Designing a minibinder against a CRM domain-containing protein

The target is a CRM domain-containing protein from Betaproteobacteria, possibly a single domain of it: MMLNNKQIKALKAEAHHLKTTVSIGSKGITNQVISEITNTINFHELIKIQIQSDTKEDRLKIAKEICQATESEFVQLIGKQAVIFKRKDEESKFSI

The starting binder has 81 residues: SEEEELIRELEAVGKRYNIYGIPPFLNKLRRARRRGASREARAEIFRRLGRAVEIVFKNSDAEEEEARRIVREIVARALRQ

The two are predicted to dock like this:
Amino acid sequence: MMLNNKQIKALKAEAHHLKTTVSIGSKGITNQVISEITNTINFHELIKIQIQSDTKEDRLKIAKEICQATESEFVQLIGKQAVIFKRKDEESKFSI
Amino acid sequence: SEEEELIRELEAVGKRYNIYGIPPFLNKLRRARRRGASREARAEIFRRLGRAVEIVFKNSDAEEEEARRIVREIVARALRQ
Repeated sequence: MMLNNKQIKALKAEAHHLKTTVSIGSKGITNQVISEITNTINFHELIKIQIQSDTKEDRLKIAKEICQATESEFVQLIGKQAVIFKRKDEESKFSI
Repeated sequence: SEEEELIRELEAVGKRYNIYGIPPFLNKLRRARRRGASREARAEIFRRLGRAVEIVFKNSDAEEEEARRIVREIVARALRQ
């Protein structure tokens, strides 16, 4: 699924008030972290995660890999916080 | 069919090794099959599943390495269809 620029802008606006739900430590992506992200994003659809890596390049890579592993969409990375989105098939809060 | 067997094998390995990245892709595969999706559309779902498992177990221990190998072989068989 690809988000267009209008959709991304709307999701960024919604994400402004989100608190971090899952944190990825220096070990990076693990099966346990993916389980936690999967459960959280399936429930909330739009979530903010924290990535503790020290470089923006690495944080972006980790965020994109998380999206590939969870079938979610990357929305933004600001500092150490990444916003990702996965629309529910049924009863979605989002019309996109 | 052979694809249905591969799906059962993926479900089994996912349960055996608690691979939390596999179930969403199995759901997509089952949905795609119900809709009569093309062979290429289904092949792409298998490729994305394989990539997801590689990402999840990039720094795996010995047991997780076996799970990676099993999934990799199943995906290869699916793509040879």

The site includes two helical stretches of the target, one carrying N31, I34, S35 and T38, the other E65, Q68, A69 and T70. Target loops add K27, I29, E71, K86 and D89. The binder faces them mainly with its second and third helices. All structures and effects on binding described here come from computation, not measurement.

Each trial makes one or more substitutions in the current lead, the best binder so far, and is judged against it.

1. What does P24M, in the binder's second helix, do? Prediction: The variant binds far better in the model. Proline only grazes target K86, whereas methionine rests against target T70 and E71. The longer, flexible side chain probably covers surface that proline cannot reach, and it may also suit the helix better. P24M is carried forward.

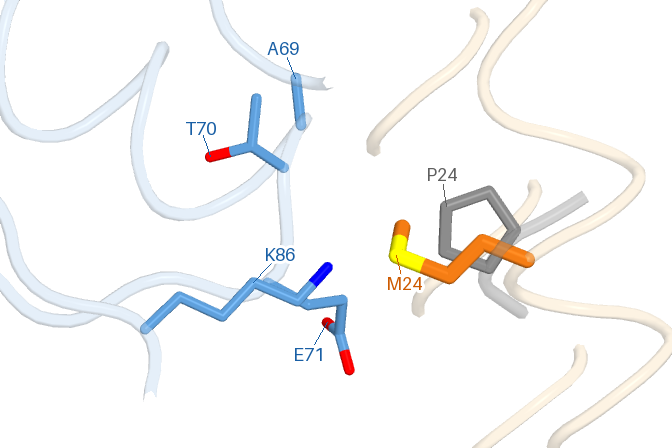
P24M beside target T70, E71 and K86, with the old side chain gray, the new one orange and target residues blue. Each close-up shows one of several predicted models, with close polar atoms joined by dashes; the discussion ignores those that don't recur across predictions.

2. How does R51S, in the third helix, fare? Prediction: It is expected to hurt. Arginine forms a salt bridge with target E65 and a hydrogen bond to target Q68. Serine, apparently too short for either, keeps only a faint contact with Q68. The current lead stays.

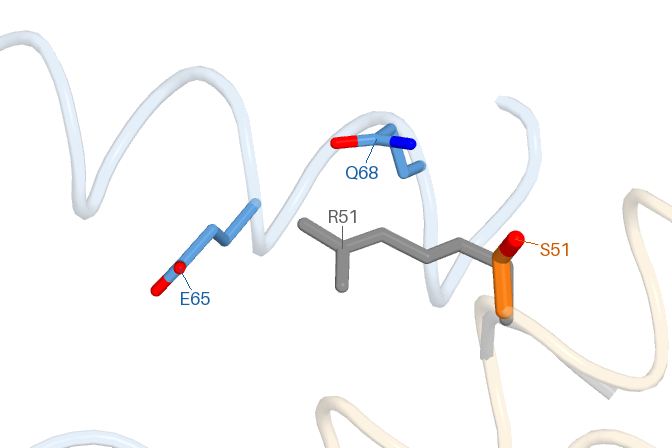
R51S with target E65 and Q68.

3. What happens when G21V in the second helix joins R51K and V56A in the third? Prediction: The modelled interaction gets stronger. Valine 21 brushes target I34, T38 and A69, where glycine has no steady contact. Lysine lies against target Q68, giving up arginine's salt bridge and hydrogen bond. Alanine 56 keeps the contacts with target N31 and I34 and adds a backbone-to-backbone hydrogen bond with N31. Elsewhere, binder N59 gains a hydrogen bond to the target I29 backbone, and binder R48 loses its packing against target E71. A closer backbone approach may explain the gain, but no substitution can be credited alone. All three are carried forward.

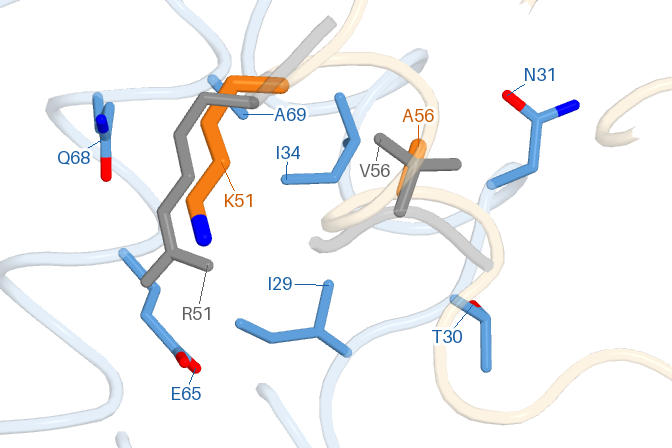
V56A and R51K with target N31, I34, E65 and Q68.

4. What follows from R48M, K51E and A56S, all in the third helix? Prediction: The set is computed to be highly unfavorable. No reliable bound arrangement emerges, so the new contacts are unknown. Methionine cannot keep arginine's salt bridge to target E71, glutamate brings negative charge toward an acidic surface, and serine adds polarity beside target I34. Any of these could contribute.

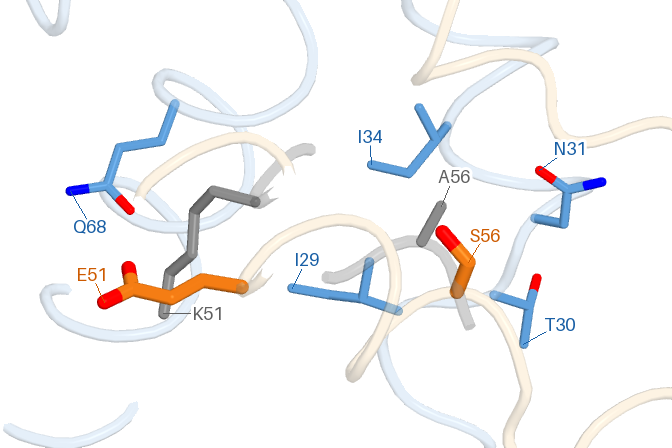
A56S and K51E with target N31, I34 and Q68.

5. How does M24N compare with the current lead? Prediction: It is predicted to bind worse. Methionine's packing against target T70 and E71 gives way to glancing contacts with those residues and target K86. Binder K51 and A56 also lose packing, although binder Y20 and R48 gain some. Like proline, asparagine seems to lack the nonpolar reach that suits this position.

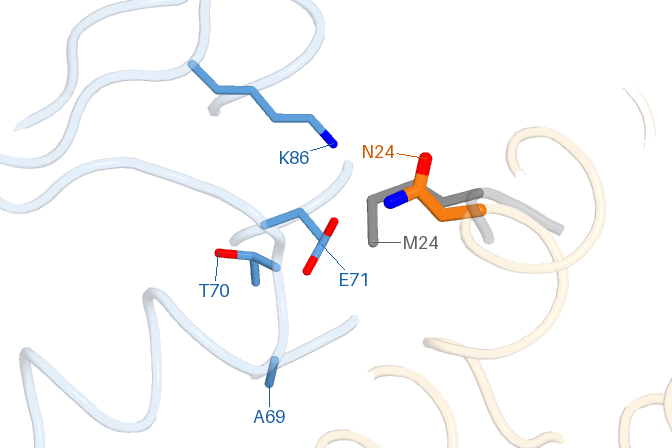
M24N with target T70, E71 and K86.

6. What is the effect of I55L in the third helix? Prediction: The modelled interaction gets weaker. Isoleucine sits against target I29, E65, Q68 and A69, and leucine keeps all but I29. The two side chains are equal in size, so the branching pattern probably decides whether this hydrophobic loop residue is reached.

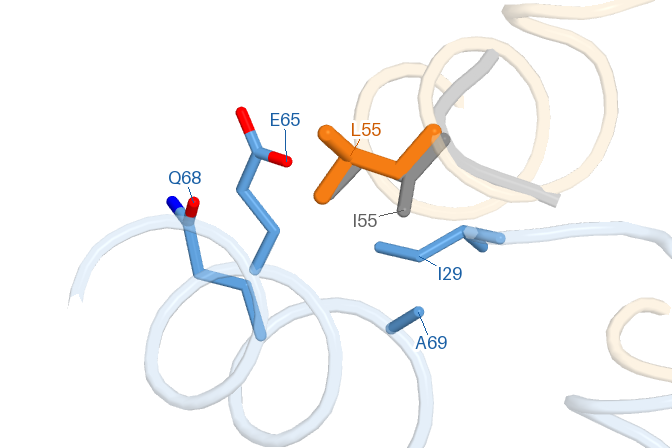
I55L among target I29, E65, Q68 and A69.

7. What do K28E in the second helix and V53M and F57P in the third do together? Prediction: They are expected to hurt badly. The binder can no longer be placed with confidence. In the current lead, K28 pairs with target E71, F57 leans on target N31, and V53 has no steady target contact. Charge repulsion at position 28 and a proline distorting the helix are both plausible causes.

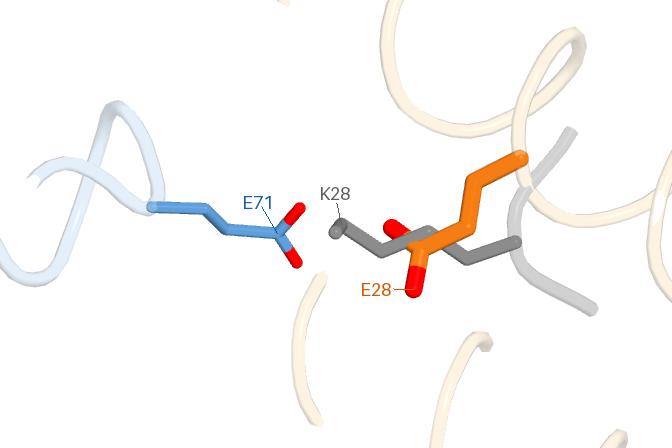
K28E with target E71.

8. How does the combination of K28Q, K51P and I55N fare? Prediction: It is predicted to destabilize the complex greatly. There is no dependable model of the new contacts. Glutamine removes a positive partner for target E71, proline interrupts the third helix opposite target Q68, and asparagine replaces the hydrophobic side chain that meets target I29. Their shares in the loss cannot be separated.

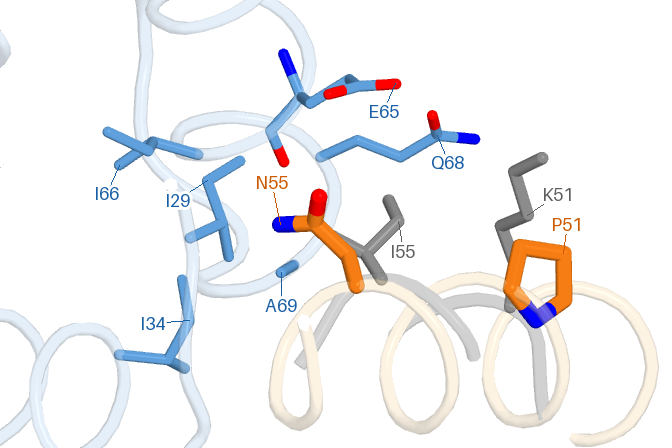
I55N and K51P near target I29, E65, Q68 and A69, with the variant laid onto the earlier design's pose.

9. What does F25D, in the second helix, do? Prediction: The variant is expected to bind far worse. Phenylalanine lies against target E71, and with aspartate the binder's placement becomes uncertain. The likely reason is that a broad ring is lost and a negative charge arrives next to a glutamate.

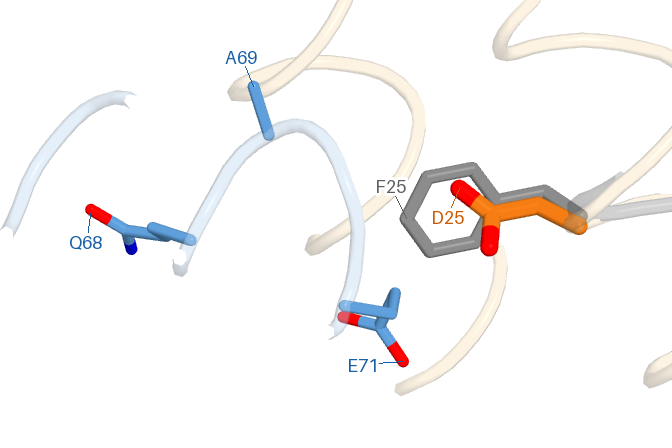
F25D near target Q68, A69 and E71, with the variant overlaid on the earlier design's pose.

10. What about N59L, in the loop after the third helix? Prediction: It is computed to be unfavorable. Asparagine hydrogen-bonds to the backbone of target K27 and I29. Leucine's side chain cannot make such bonds and finds no lasting contact. Binder A56 also loses target I34, and new contacts from binder Y20 and R48 apparently do not compensate.

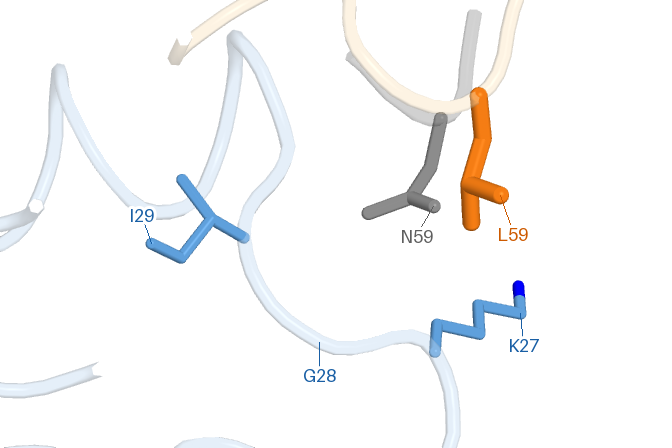
N59L beside target K27, G28 and I29.

11. What comes of combining F25V, K28E and A52V? Prediction: The modelled interaction gets much weaker. No trustworthy complex results. Binder F25 and K28 both meet target E71 in the current lead, so the set removes a ring and reverses a charge at one spot. Valine also adds bulk where A52, in the third helix, meets target A69. Each change may play a part.

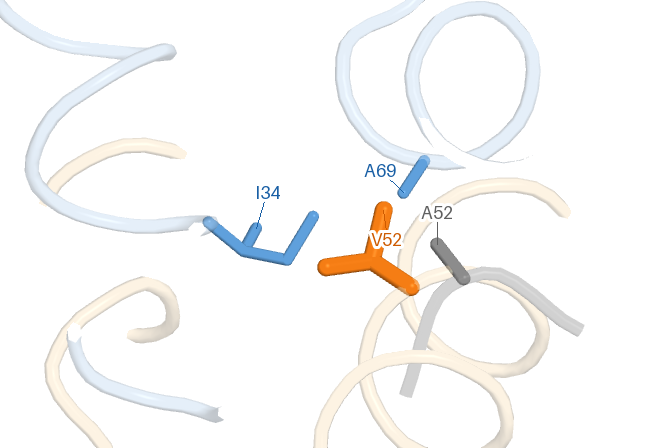
A52V with target I34 and A69.

12. How does F25Y fare? Prediction: Computed binding is about the same. Tyrosine keeps the ring against target E71 and adds hydrogen bonds to E71 and the backbone of target Q68 and A69. Binder Y17 and N18 gain backbone hydrogen bonds too. The extra bonds bring no clear benefit, perhaps because they replace bonds to water. The current lead keeps F25.

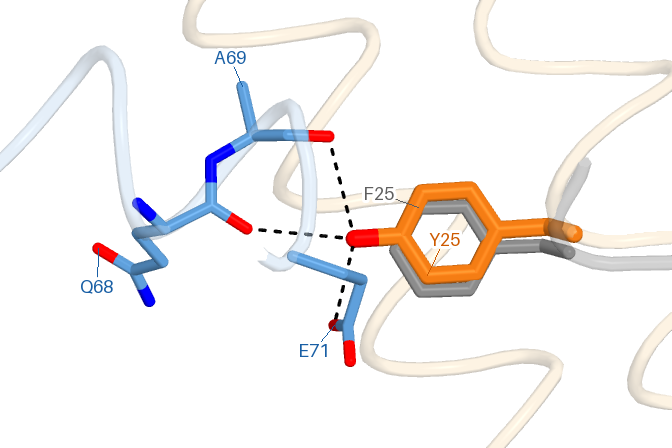
F25Y with target Q68, A69 and E71.

13. What does I55V do? Prediction: It is predicted to destabilize the complex. Valine retains target I29, E65 and A69 but loses Q68. Since leucine loses I29 instead, isoleucine's combination of length and branching seems to be what spans this patch.

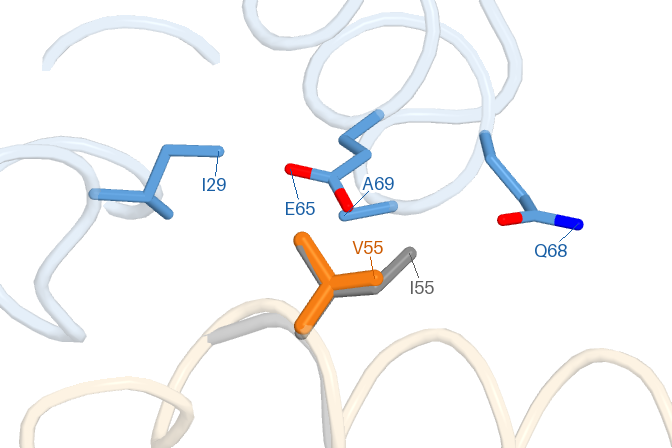
I55V among target I29, E65, Q68 and A69.

14. What is the effect of N59R? Prediction: The variant is expected to bind worse. Arginine only skims target K27, the hydrogen bonds to the target loop disappear, and binder A56 loses target I34. Together with N59L, this suggests that the loop calls for a short polar group in a particular orientation.

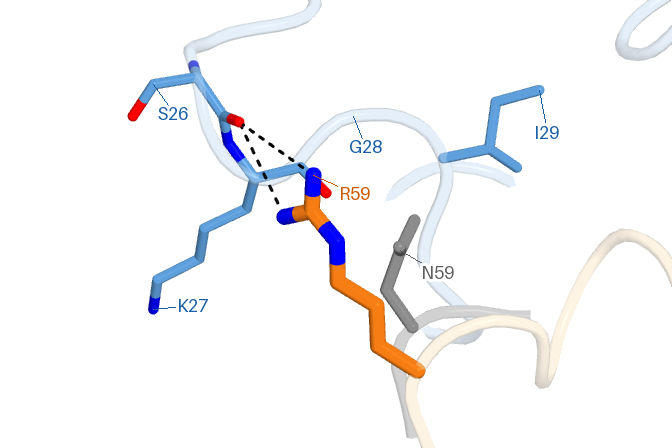
N59R beside target S26, K27, G28 and I29.

15. What happens with V21I, K51E and N59F together? Prediction: The set is computed to be strongly unfavorable. Isoleucine 21, like valine, is only lightly in touch with target I34, T38 and A69. Glutamate 51 trades packing against target Q68 for a hydrogen bond, but may be repelled by target E65. Phenylalanine 59 merely grazes target K27 and I29. Losing the backbone bonds there fits the other N59 variants, though this trial does not isolate it.

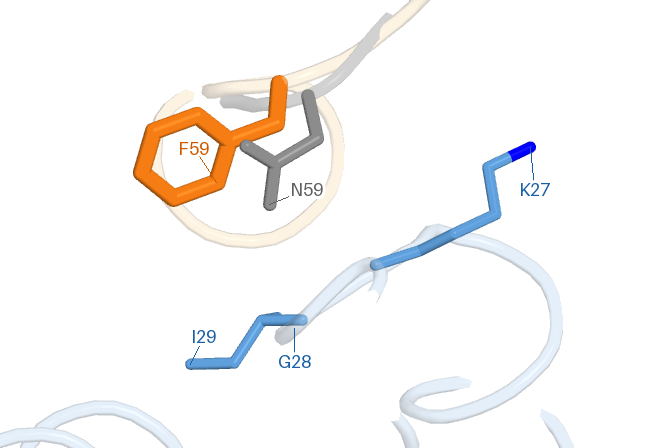
N59F beside target K27, G28 and I29.

16. How does Y20A, in the second helix, fare? Prediction: It is expected to help. Tyrosine rests on target S35, whereas alanine contacts both S35 and T38 and hydrogen-bonds to S35 through its backbone. The backbones of binder Y17 and N18 gain bonds to target N31 and S35, respectively. Removing the ring probably lets this stretch settle closer to the target helix. Y20A is carried forward.

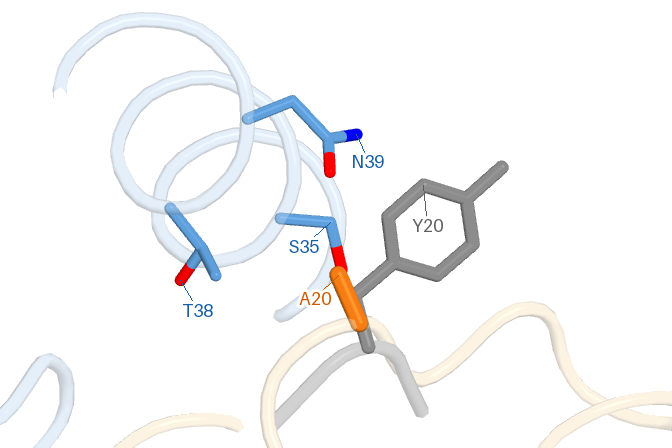
Y20A with target S35, T38 and N39.

17. What do K28Y, R48T and F57R do together? Prediction: The variant is predicted to bind far worse. Its position on the target is unresolved. Both salt-bridge partners of target E71 are removed, as is the ring beside target N31. Lost charge pairing is a reasonable explanation, but F57R may matter as well.

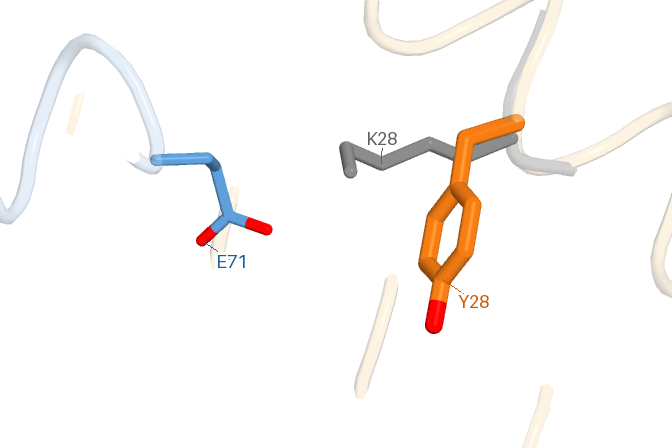
K28Y near target E71, with the variant superimposed on the earlier design's pose.

18. What does A52L do? Prediction: It is computed to destabilize the complex severely. Leucine still meets target A69, but the binder shifts. Backbone bonds from binder Y17 to target N31, and from binder N18 and A20 to target S35, are lost, while binder A20 and M24 find new contacts. The larger side chain probably acts as a wedge between closely fitted helices.

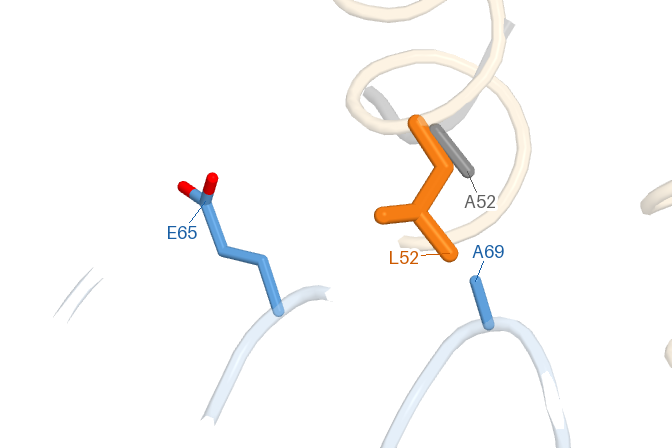
A52L near target E65 and A69, with the old binder laid onto the new pose.

19. How does A56N compare with the current lead? Prediction: The modelled interaction is essentially unchanged. Asparagine preserves the backbone bond with target N31 and the packing against target N31 and I34. It adds a hydrogen bond to N31, while binder A20 loses its bond to target S35, so the effects may cancel. A56 stays.

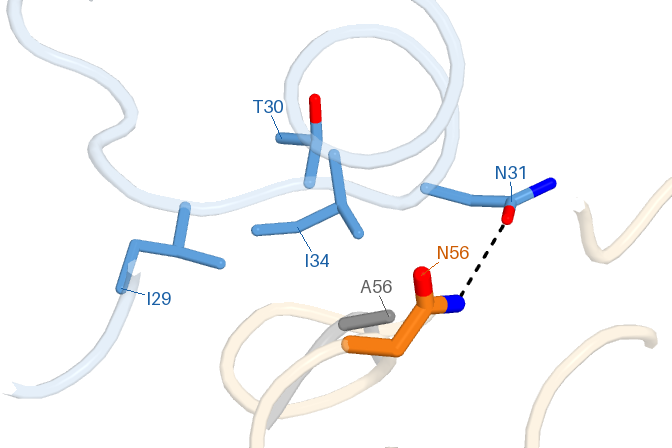
A56N with target I29, T30, N31 and I34.

The best design comes from trial 16 and carries P24M, G21V, R51K, V56A and Y20A. It is predicted to bind far better than the start, with a confidently modelled interface: SEEEELIRELEAVGKRYNIAVIPMFLNKLRRARRRGASREARAEIFRRLGKAVEIAFKNSDAEEEEARRIVREIVARALRQ

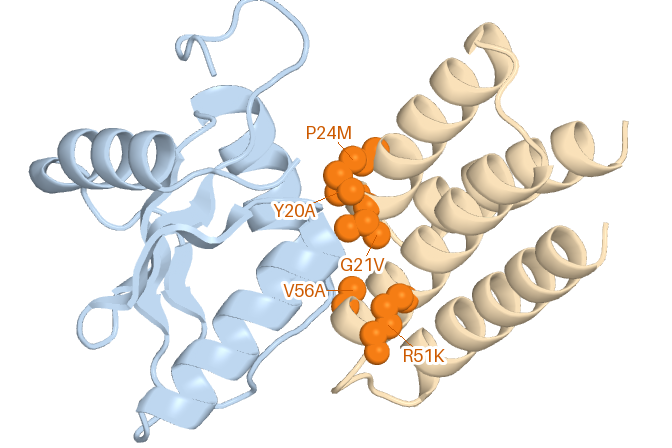
The whole final complex, with the target pale blue, the binder pale orange and side chains that differ from the start as orange spheres.

Around target T70 and E71, the predictions favor a long nonpolar side chain, methionine, at binder position 24 and an aromatic ring at 25, either phenylalanine or tyrosine. Binder K28 and R48 supply positive partners for E71, although they are only ever substituted alongside other residues. Along target E65 to A69, the favored binder residues are a small alanine at 52, isoleucine at 55, and a long, positively charged side chain at 51.

Toward target K27 to T38, the predictions favor hydrogen bonds involving the backbone. Alanine at binder position 20 appears to ease the approach to target S35, alanine or asparagine at 56 pairs with the target N31 backbone, and asparagine at 59 holds the target loop. They argue against leucine's bulk at 52, short polar residues at 24 or 51, even close relatives of isoleucine at 55, and larger or nonpolar replacements at 59. Negative charge facing target E71 also looks best avoided, as do glutamate at 51 and proline in the third helix, though the last two are seen only in combined substitutions.